# Side-chain preferences of an antibody Fv against a Bifidobacterium Zn-ribbon protein

A surface that mixes acidic side chains, exposed backbone and hydrophobic patches poses a problem of compensation: each polar group that a binder strips of water needs a new partner, while nonpolar groups need a close fit. The site considered here, on a Zn-ribbon protein from Bifidobacterium, is such a surface.

The target sequence, possibly one domain of the protein, is: MVMTGNEDVARAEDTEDTEVVCPYCGSRNIADILCGMPAFDAELRRKLDEGKVALGSCAIEFDRPMPSHHCNDCGEEF

The starting antibody Fv is: VH: QVQLVQSGAEVKKPGASVKVSCKAFGYSLLREDIHWVRQAPGQGLEWVGWIRFLYGDTNYAQKFQGRVTMTRDTSISTAYMELSRLRSDDTAVYYCARYNENTRSFDIWGQGTMVTVSS VL: DIQMTQSPSSVSASVGDRVTIACRASESVEFYVNWYQQRPGKAPQLLIYAFALLQSGVPSRFSGSGSGTDFTLTINSLQPEDFATYYCQQVLSTPFTFGGGTKLEIK

Predicted structure:
């Protein structure tokens, strides 16, 4: 696992289980953004409390790409 | 023991300014948004605005635009709210709160700072 | 701005009662509603986030429900320590507005 703050040098590794890295600050402390109506259960609560997921707004918009990640360190979405 | 500790009560005259501090203990504010909420005596909660501690950018409720300034000092984990041109209806307890971006909730609150504006 | 209208403004109830507090948003806030408890002279404390998820340490007698514009906080077996004022809040968009509060008095 390679941590970088300013470039995407970590892409030499197999990425299937690779942690996502924030392109703005290099953090590996990244949450998946949840859209829509998830099941509001104990698993969701745990993931939210652990910072593995972040609640997002998923208003349906025509042809607008949605970010899928939230950096827990700098607050940027990507 | 995660805490936000605010500066002490203030008594001001109309037209003055007040600056309230909010210091974090037990964690760093570097990753956090700090929001300010006020409560006039016997009244409900009113959102004032926020500062993103890392970058120092701010967002203020329209009602306070032009009179409120939020700043921070990253070296001492402290956020500030300054309210200028005070009026008697600015008399309130002013709270800082941590906004948790993952849960979209105010999960840690300061103890509040009473600001009294009277002639 | 999204307005949050809370009712009732006050309620008196006995220990063991079930109490329901309503909150209505002026436009859909999806599920982005929080509930807070404020004891006299104290800062608010988070009870419920994402309309229905209990904050750590909150007793299971508290529950939240609703969707879109209509939300409720329910206390299923009222206890003496539940004497407080309760606020809803929307966190879909700034300004993050609060309901006007519901004062719960225990008889």
């Amino acid at each position: 696992m390679v941590m970088t703050g300013n470039e995407d040098v970590a892409r030499a590794e197999d990425t299937e289980d690779t942690e996502v890295v924030c392109p703005y600050c290099g953090s590996r402390n990244i949450a998946d953004i949840l859209c829509g109506m998830p099941a509001f259960d104990a698993e969701l609560r745990r993931k939210l409390d652990e910072g593995k997921v972040a609640l997002g707004s998923c208003a349906i918009e025509f042809d607008r790409p949605m970010p899928s990640h939230h950096c827990n360190d700098c607050g940027e979405e990507f | 023991q995660v805490q936000l500790v605010q500066s002490g009560a203030e008594v001001k005259k109309p037209g003055a300014s007040v600056k309230v501090s909010c210091k974090a203990f037990g964690y760093s504010l570097l990753r956090e948004d700090i929001h300010w909420v006020r409560q006039a005596p016997g009244q409900g909660l009113e959102w004032v605005g926020w500062i993103r501690f890392l970058y120092g950018d701010t967002n203020y409720a329209q009602k306070f635009q032009g009179r409120v300034t939020m700043t921070r000092d990253t070296s001492i984990s402290t956020a500030y709210m300054e309210l200028s041109r005070l009026r008697s209806d600015d008399t309130a307890v002013y709270y800082c709160a941590r906004y948790n971006e993952n849960t979209r909730s105010f999960d840690i609150w300061g103890q509040g700072t009473m600001v009294t504006v009277s002639s | 701005d999204i307005q949050m209208t809370q009712s009732p403004s006050s309620v008196s109830a006995s220990v063991g009662d079930r109490v329901t507090i309503a909150c209505r948003a002026s436009e859909s806030v999806e599920f982005y509603v929080n509930w807070y408890q404020q004891r006299p002279g104290k800062a608010p404390q988070l009870l419920i986030y994402a309309f229905a998820l209990l904050q750590s340490g909150v007793p299971s007698r508290f529950s939240g429900s609703g969707s879109g514009t209509d939300f409720t906080l329910t206390i299923n077996s009222l206890q003496p320590e539940d004497f407080a004022t309760y606020y809803c809040q929307q966190v879909l968009s700034t300004p993050f507005t609060f309901g006007g509060g519901t004062k719960l008095e225990i008889k």

All structures and binding effects described here are computed, and none is measured. Numbering is sequential along each chain and follows no antibody scheme. Binder residues are marked heavy or light, and all others belong to the target. Each round makes a substitution in the template, the best design so far.

## The heavy-chain loops and the light-chain rim

Computed for heavy p.Arg31His, the first round, is tighter binding to the target. In CDR-H1, the arginine forms a salt bridge with target Asp73. Histidine still rests against that residue but hydrogen-bonds to its backbone, and heavy Arg52 gains a bond to the backbone of Cys74. These backbone interactions seem to outweigh the lost ion pair, and the variant becomes the template.

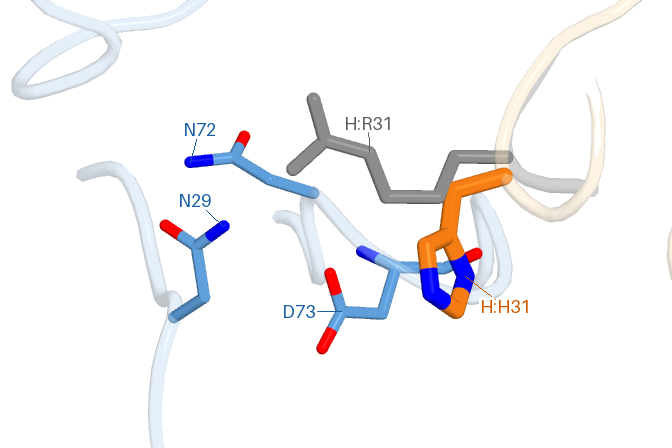
Heavy p.Arg31His beside target Asn29, Asn72 and Asp73, with the old side chain in gray, the new one in orange and target residues in blue. Dashes in these pictures mark polar contacts in a single prediction; the text goes by what most predictions agree on, which may be fewer bonds.

Introducing heavy p.Arg104Ile lowers the predicted affinity. This CDR-H3 arginine lies against target Leu55 and hydrogen-bonds to its backbone, whereas isoleucine has no side-chain donor and only grazes it. Heavy Arg52 also loses its bonds to Cys74 and Glu76, and heavy Tyr55 leaves Cys74, suggesting a disturbance that spreads to CDR-H2. The template stands.

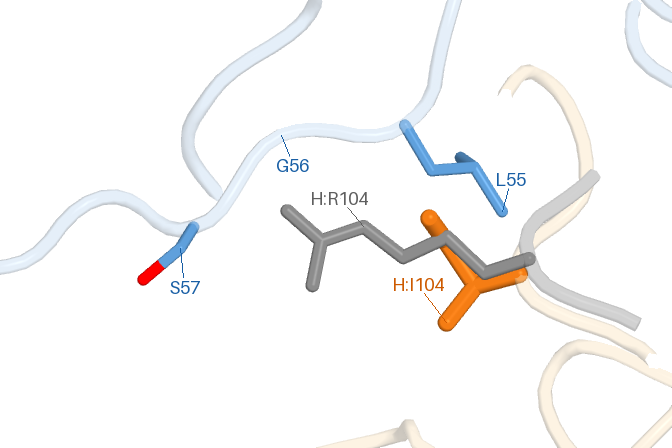
Heavy p.Arg104Ile with target Leu55, Gly56 and Ser57.

In the model, light p.Leu54Lys renders the binder about as adhesive as before. The backbone hydrogen bond from this CDR-L2 position to target Arg45 fades to a marginal contact, and light Tyr49 loses its bond to Asp49. Neither interaction appears to contribute much, and leucine is retained.

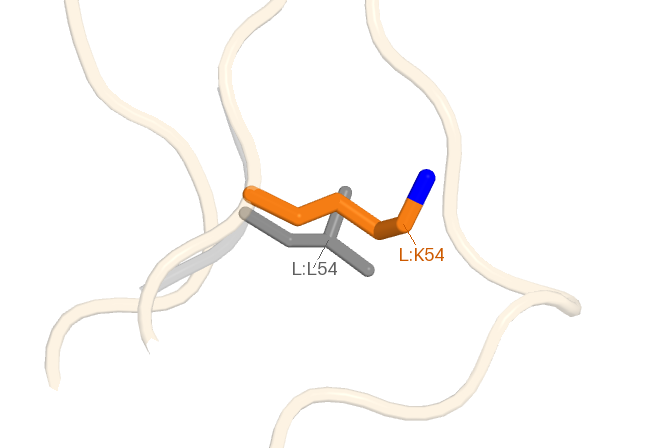
Light p.Leu54Lys, with no target residue near enough to be drawn.

Carrying heavy p.Asn102Ser, the modelled complex appears far less stable than with the template. The CDR-H3 asparagine hydrogen-bonds to target Asn72 and the backbone of Val53, sits against Ala54, and pairs its own backbone with that of Leu55. Serine may be too short to span these partners, but the variant cannot be placed reliably on the target, so its contacts are unknown. It is set aside.

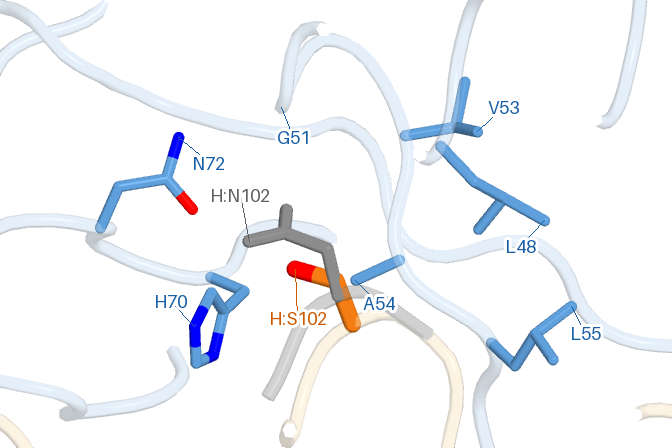
Heavy p.Asn102Ser among target Val53, Ala54, Leu55, His70 and Asn72.

The heavy p.Arg52His variant, built from the same template, is predicted to be the weaker binder. Histidine preserves the hydrogen bond from CDR-H2 to the backbone of target Cys74 but forfeits the salt bridge to Glu76. A shorter, mostly neutral side chain probably serves that carboxylate poorly, and arginine stays.

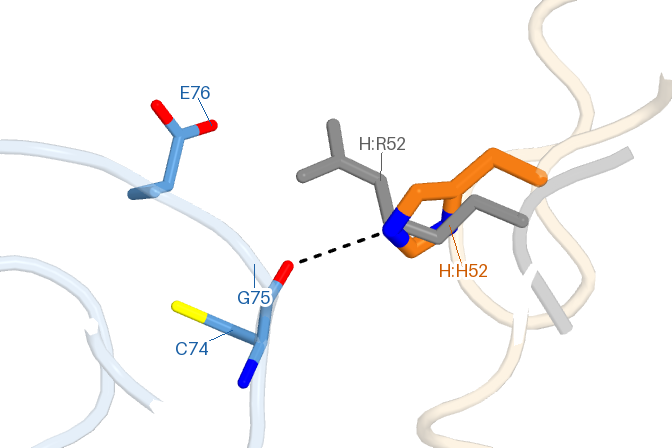
Heavy p.Arg52His with target Cys74, Gly75 and Glu76.

## Aromatic contacts and the surroundings of target Gly75

Once light p.Tyr32Phe is made, the computed interaction is strengthened. The CDR-L1 tyrosine touches target Leu55 and hydrogen-bonds to the backbone of Gly56. Without its hydroxyl, the ring lies along Leu55, Gly56 and Ser57, and light Glu30 also reaches Ser57. Heavy Arg104 loses its packing against Leu55, and light Tyr49 its bond to Asp49, but the broader fit of the ring plausibly compensates. The substitution is carried forward.

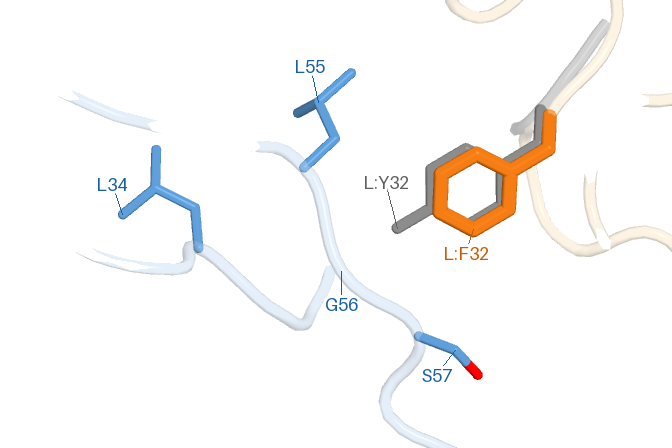
Light p.Tyr32Phe beside target Leu34, Leu55, Gly56 and Ser57.

For heavy p.Asp33Arg, the calculation gives tighter binding. The CDR-H1 aspartate has no persistent target contact, and arginine merely brushes Gly75. Elsewhere, light Phe31 gains contact with Gly36 and light Phe51 with Met37, while heavy Glu101 loses its hydrogen bond to His70 and light Ala50 parts from Phe40. Direct contacts explain little, although a positive charge may suit a segment bearing Asp73 and Glu76. This variant becomes the template.

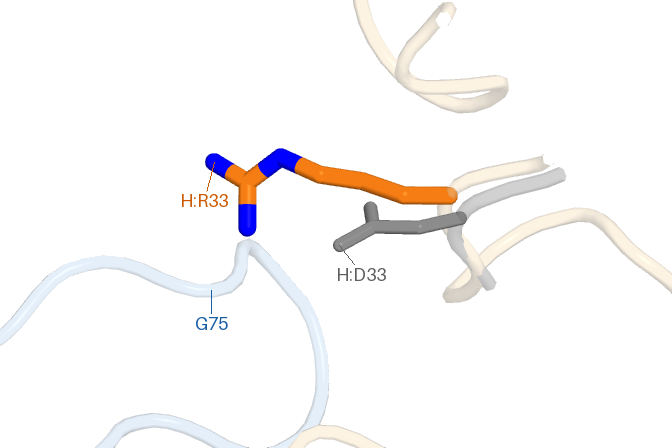
Heavy p.Asp33Arg near target Gly75.

Introducing heavy p.Arg33Gly sharply lowers the predicted affinity. The faint contact with target Gly75 disappears, heavy Arg52 and heavy Tyr55 disengage from Cys74, and light Phe31 leaves Gly36. New contacts from heavy His31 to Asn72 and Cys74 do not compensate. Since glycine also lacks a negative charge, arginine apparently offers more than the removal of aspartate, perhaps through its own charge or bulk, and it is kept.

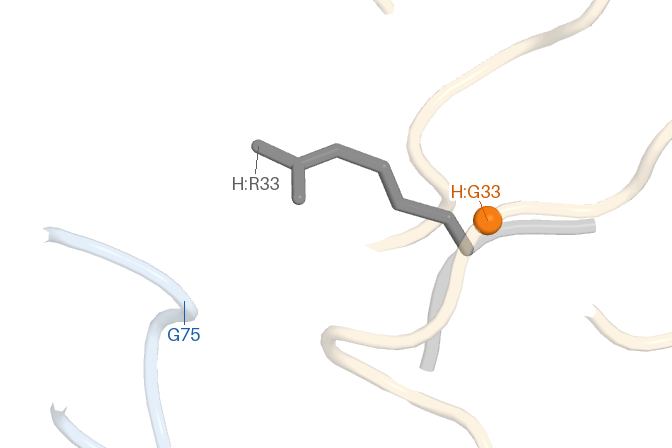
Heavy p.Arg33Gly near target Gly75.

Light p.Tyr49Phe leaves the binder's predicted hold on the target about the same. Either ring at this framework position only skims target Arg45 and Leu48. The hydrogen bond to Asp49 is already absent from the template, which may be why removing the hydroxyl costs so little. Tyrosine remains.

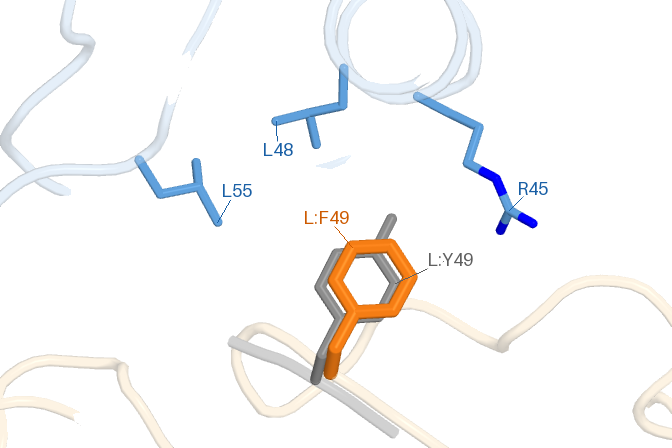
Light p.Tyr49Phe with target Arg45, Leu48 and Leu55.

With light p.Leu53Phe, the modelled complex appears about as stable as with the template. The CDR-L2 leucine contacts target Phe40, and the larger ring extends to Leu44 and Leu48 as well. The added hydrophobic contact brings no evident benefit, and the substitution is not adopted.

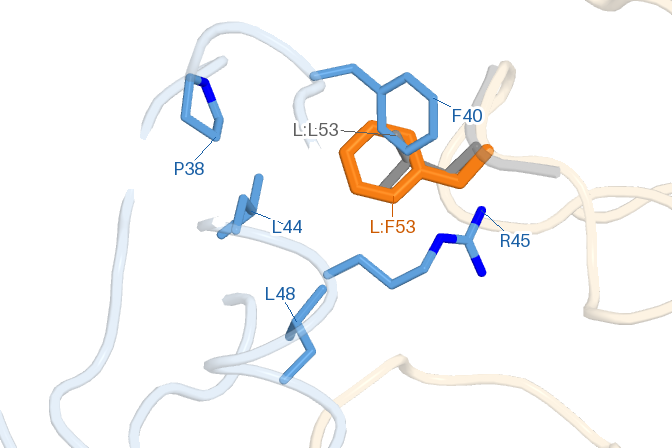
Light p.Leu53Phe among target Pro38, Phe40, Leu44, Arg45 and Leu48.

Built from the template, the heavy p.Arg52Met variant is predicted to be much the weaker binder. Methionine rests against target Cys74 but replaces neither the hydrogen bond to its backbone nor the salt bridge to Glu76. Packing is also lost between heavy Thr103 and Leu48, light Phe31 and Gly36, and light Phe51 and Met37. Together with the histidine result, this points to a need for a long, cationic donor, and arginine stays.

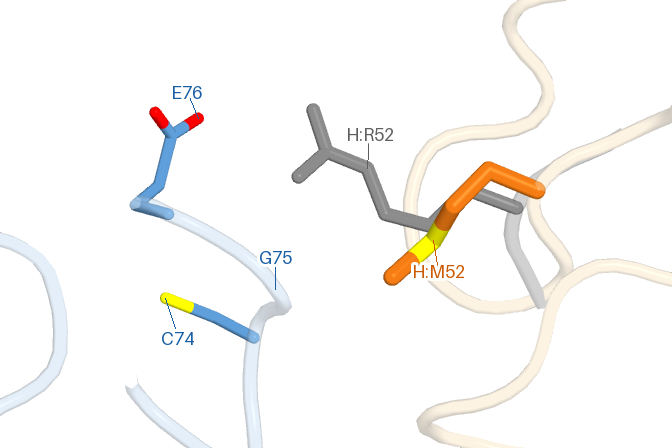
Heavy p.Arg52Met with target Cys74, Gly75 and Glu76.

After light p.Phe31Arg, the computed interaction is essentially preserved. The CDR-L1 phenylalanine covers target Gly36, Met37, Pro38 and Leu55. Arginine keeps contact with Met37 and Leu55 and hydrogen-bonds to the backbone of Leu34 and Gly36. Polar bonding seems to offset the lost aromatic packing, and the template is unchanged.

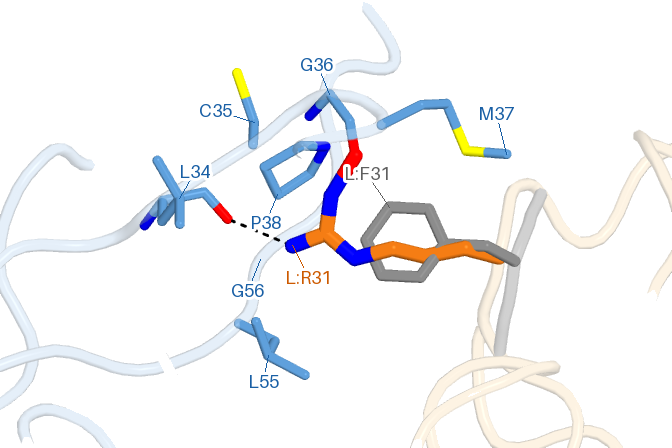
Light p.Phe31Arg beside target Leu34, Gly36, Met37, Pro38 and Leu55.

## CDR-H3 and the target strands

Weaker binding is computed for heavy p.Glu101Leu. Both side chains lie against target His70, and light Ala50 regains contact with Phe40, so the contacts do not account for the decline. A purely nonpolar group may be ill suited to the neighbourhood of the imidazole. Glutamate is retained.

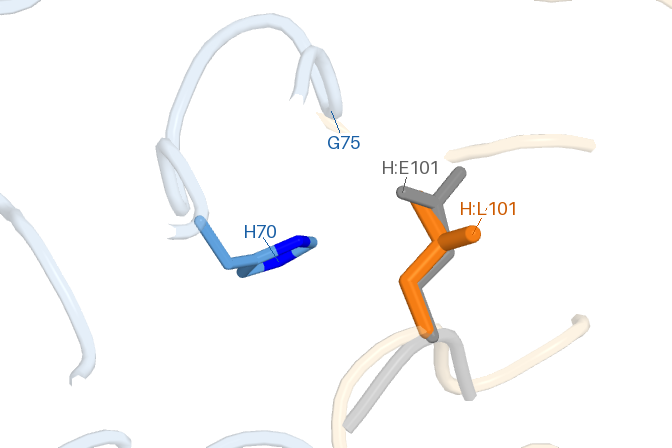
Heavy p.Glu101Leu with target His70 and Gly75.

Introducing heavy p.Arg104Ile again, now into the current template, greatly lowers the predicted affinity. The hydrogen bond to the backbone of target Leu55 once more gives way to a glancing contact. Heavy Arg52 loses its bond to Cys74 and light Phe31 leaves Gly36, although light Ala50 meets Phe40. Because arginine no longer packs against Leu55 in this template, its hydrogen bond is the likelier source of its value in both rounds. It stays in place.

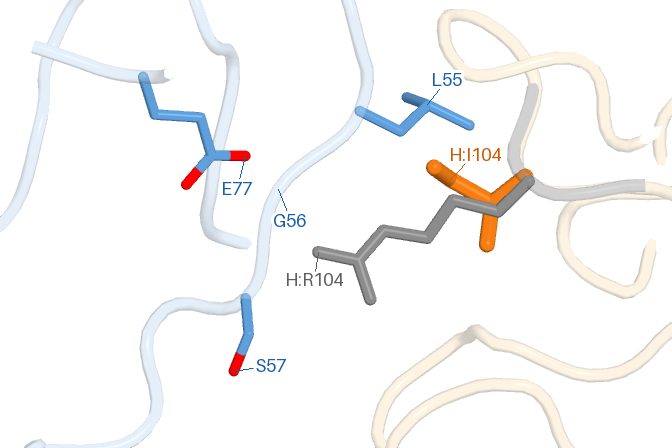
Heavy p.Arg104Ile with target Leu55, Gly56, Ser57 and Glu77.

In the prediction, heavy p.Glu101Gln makes the binder neither appreciably more nor less adhesive. Glutamine maintains the contact with target His70, reaches Gly75 and hydrogen-bonds to its backbone. Read alongside leucine, it suggests that polarity matters here more than negative charge. The template keeps glutamate.

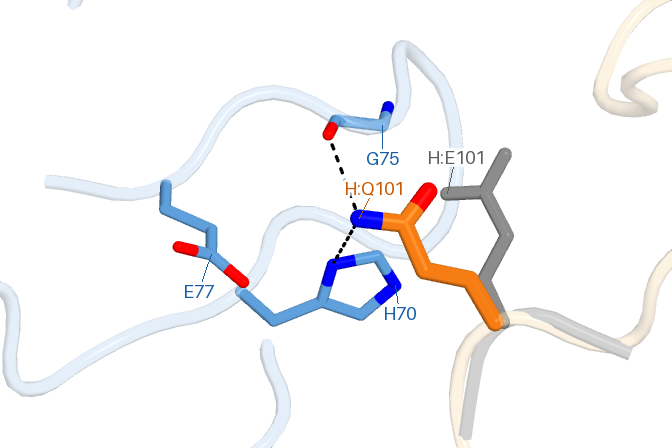
Heavy p.Glu101Gln beside target His70, Gly75 and Glu77.

Carrying heavy p.Asn102Pro, the modelled complex appears less stable than with the template. Contact with target Ala54 and the backbone pairing with Leu55 survive, but the hydrogen bonds to Val53 and Asn72 do not. The missing side-chain amide is the probable cause, and the variant is dropped.

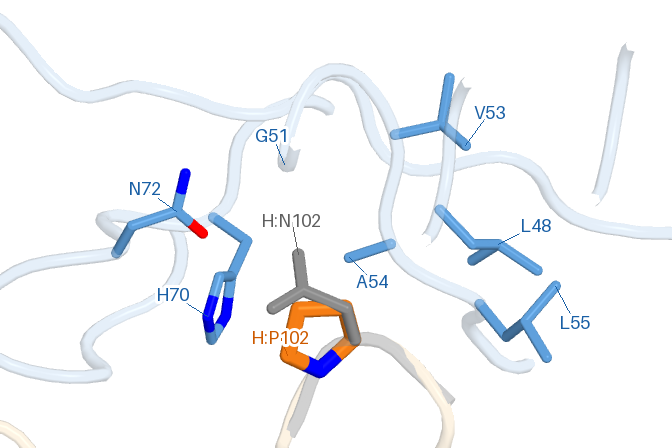
Heavy p.Asn102Pro among target Val53, Ala54, Leu55 and Asn72.

The heavy p.Asn102Val variant of the template is predicted to be the weaker binder by a wide margin. Valine keeps the backbone pairing with target Leu55 and touches Leu48 and Ala54, but cannot bond to Val53 or Asn72. Heavy Arg52 and heavy Tyr55 release Cys74, and heavy Thr103 leaves Leu48, while light Ala50 gains Phe40. Serine, proline and valine all lack the amide, which seems decisive, although why proline suffers least is uncertain. Asparagine is retained.

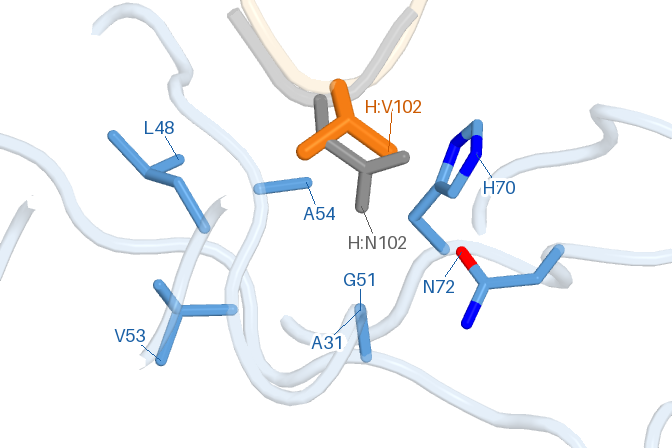
Heavy p.Asn102Val among target Leu48, Val53, Ala54 and Asn72.

## The interface as a whole

The best design of the series carries heavy p.Arg31His + heavy p.Asp33Arg + light p.Tyr32Phe. It is predicted to bind far better than the starting Fv, with moderate confidence in the modelled interface.

Its sequence is: VH: QVQLVQSGAEVKKPGASVKVSCKAFGYSLLHERIHWVRQAPGQGLEWVGWIRFLYGDTNYAQKFQGRVTMTRDTSISTAYMELSRLRSDDTAVYYCARYNENTRSFDIWGQGTMVTVSS VL: DIQMTQSPSSVSASVGDRVTIACRASESVEFFVNWYQQRPGKAPQLLIYAFALLQSGVPSRFSGSGSGTDFTLTINSLQPEDFATYYCQQVLSTPFTFGGGTKLEIK

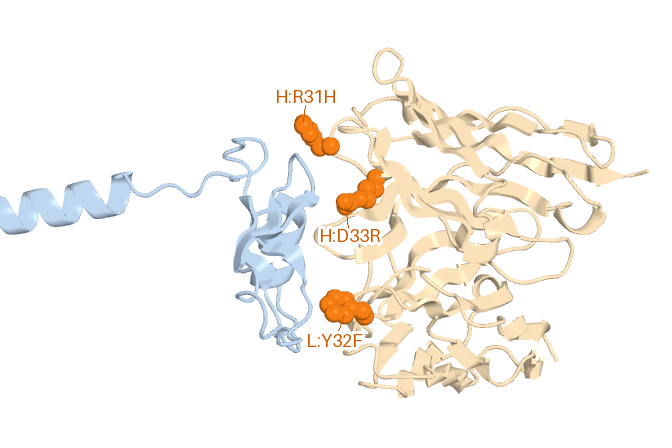
The whole final complex, with the target in pale blue, the binder in pale orange and side chains that differ from the start as orange spheres.

The predictions favor a heavy chain that supplies well-placed polar groups. Heavy Asn102 offers an amide to target Val53 and Asn72, heavy Arg104 a donor to the Leu55 backbone, and heavy Arg52 a long cation spanning Cys74 and Glu76. Histidine is preferred to arginine at heavy position 31, and arginine to aspartate or glycine at heavy position 33, while heavy position 101 accepts glutamate or glutamine.

From the light chain, the predictions favor phenylalanine over tyrosine at position 32, against target Leu55, Gly56 and Ser57. Light positions 31, 49, 53 and 54 tolerate the substitutions tried without benefiting from them. The changes to avoid are those that shorten the polar side chains at heavy positions 52 and 102, remove the side chain at heavy position 33, or put hydrophobic residues at heavy positions 52, 101, 102 and 104.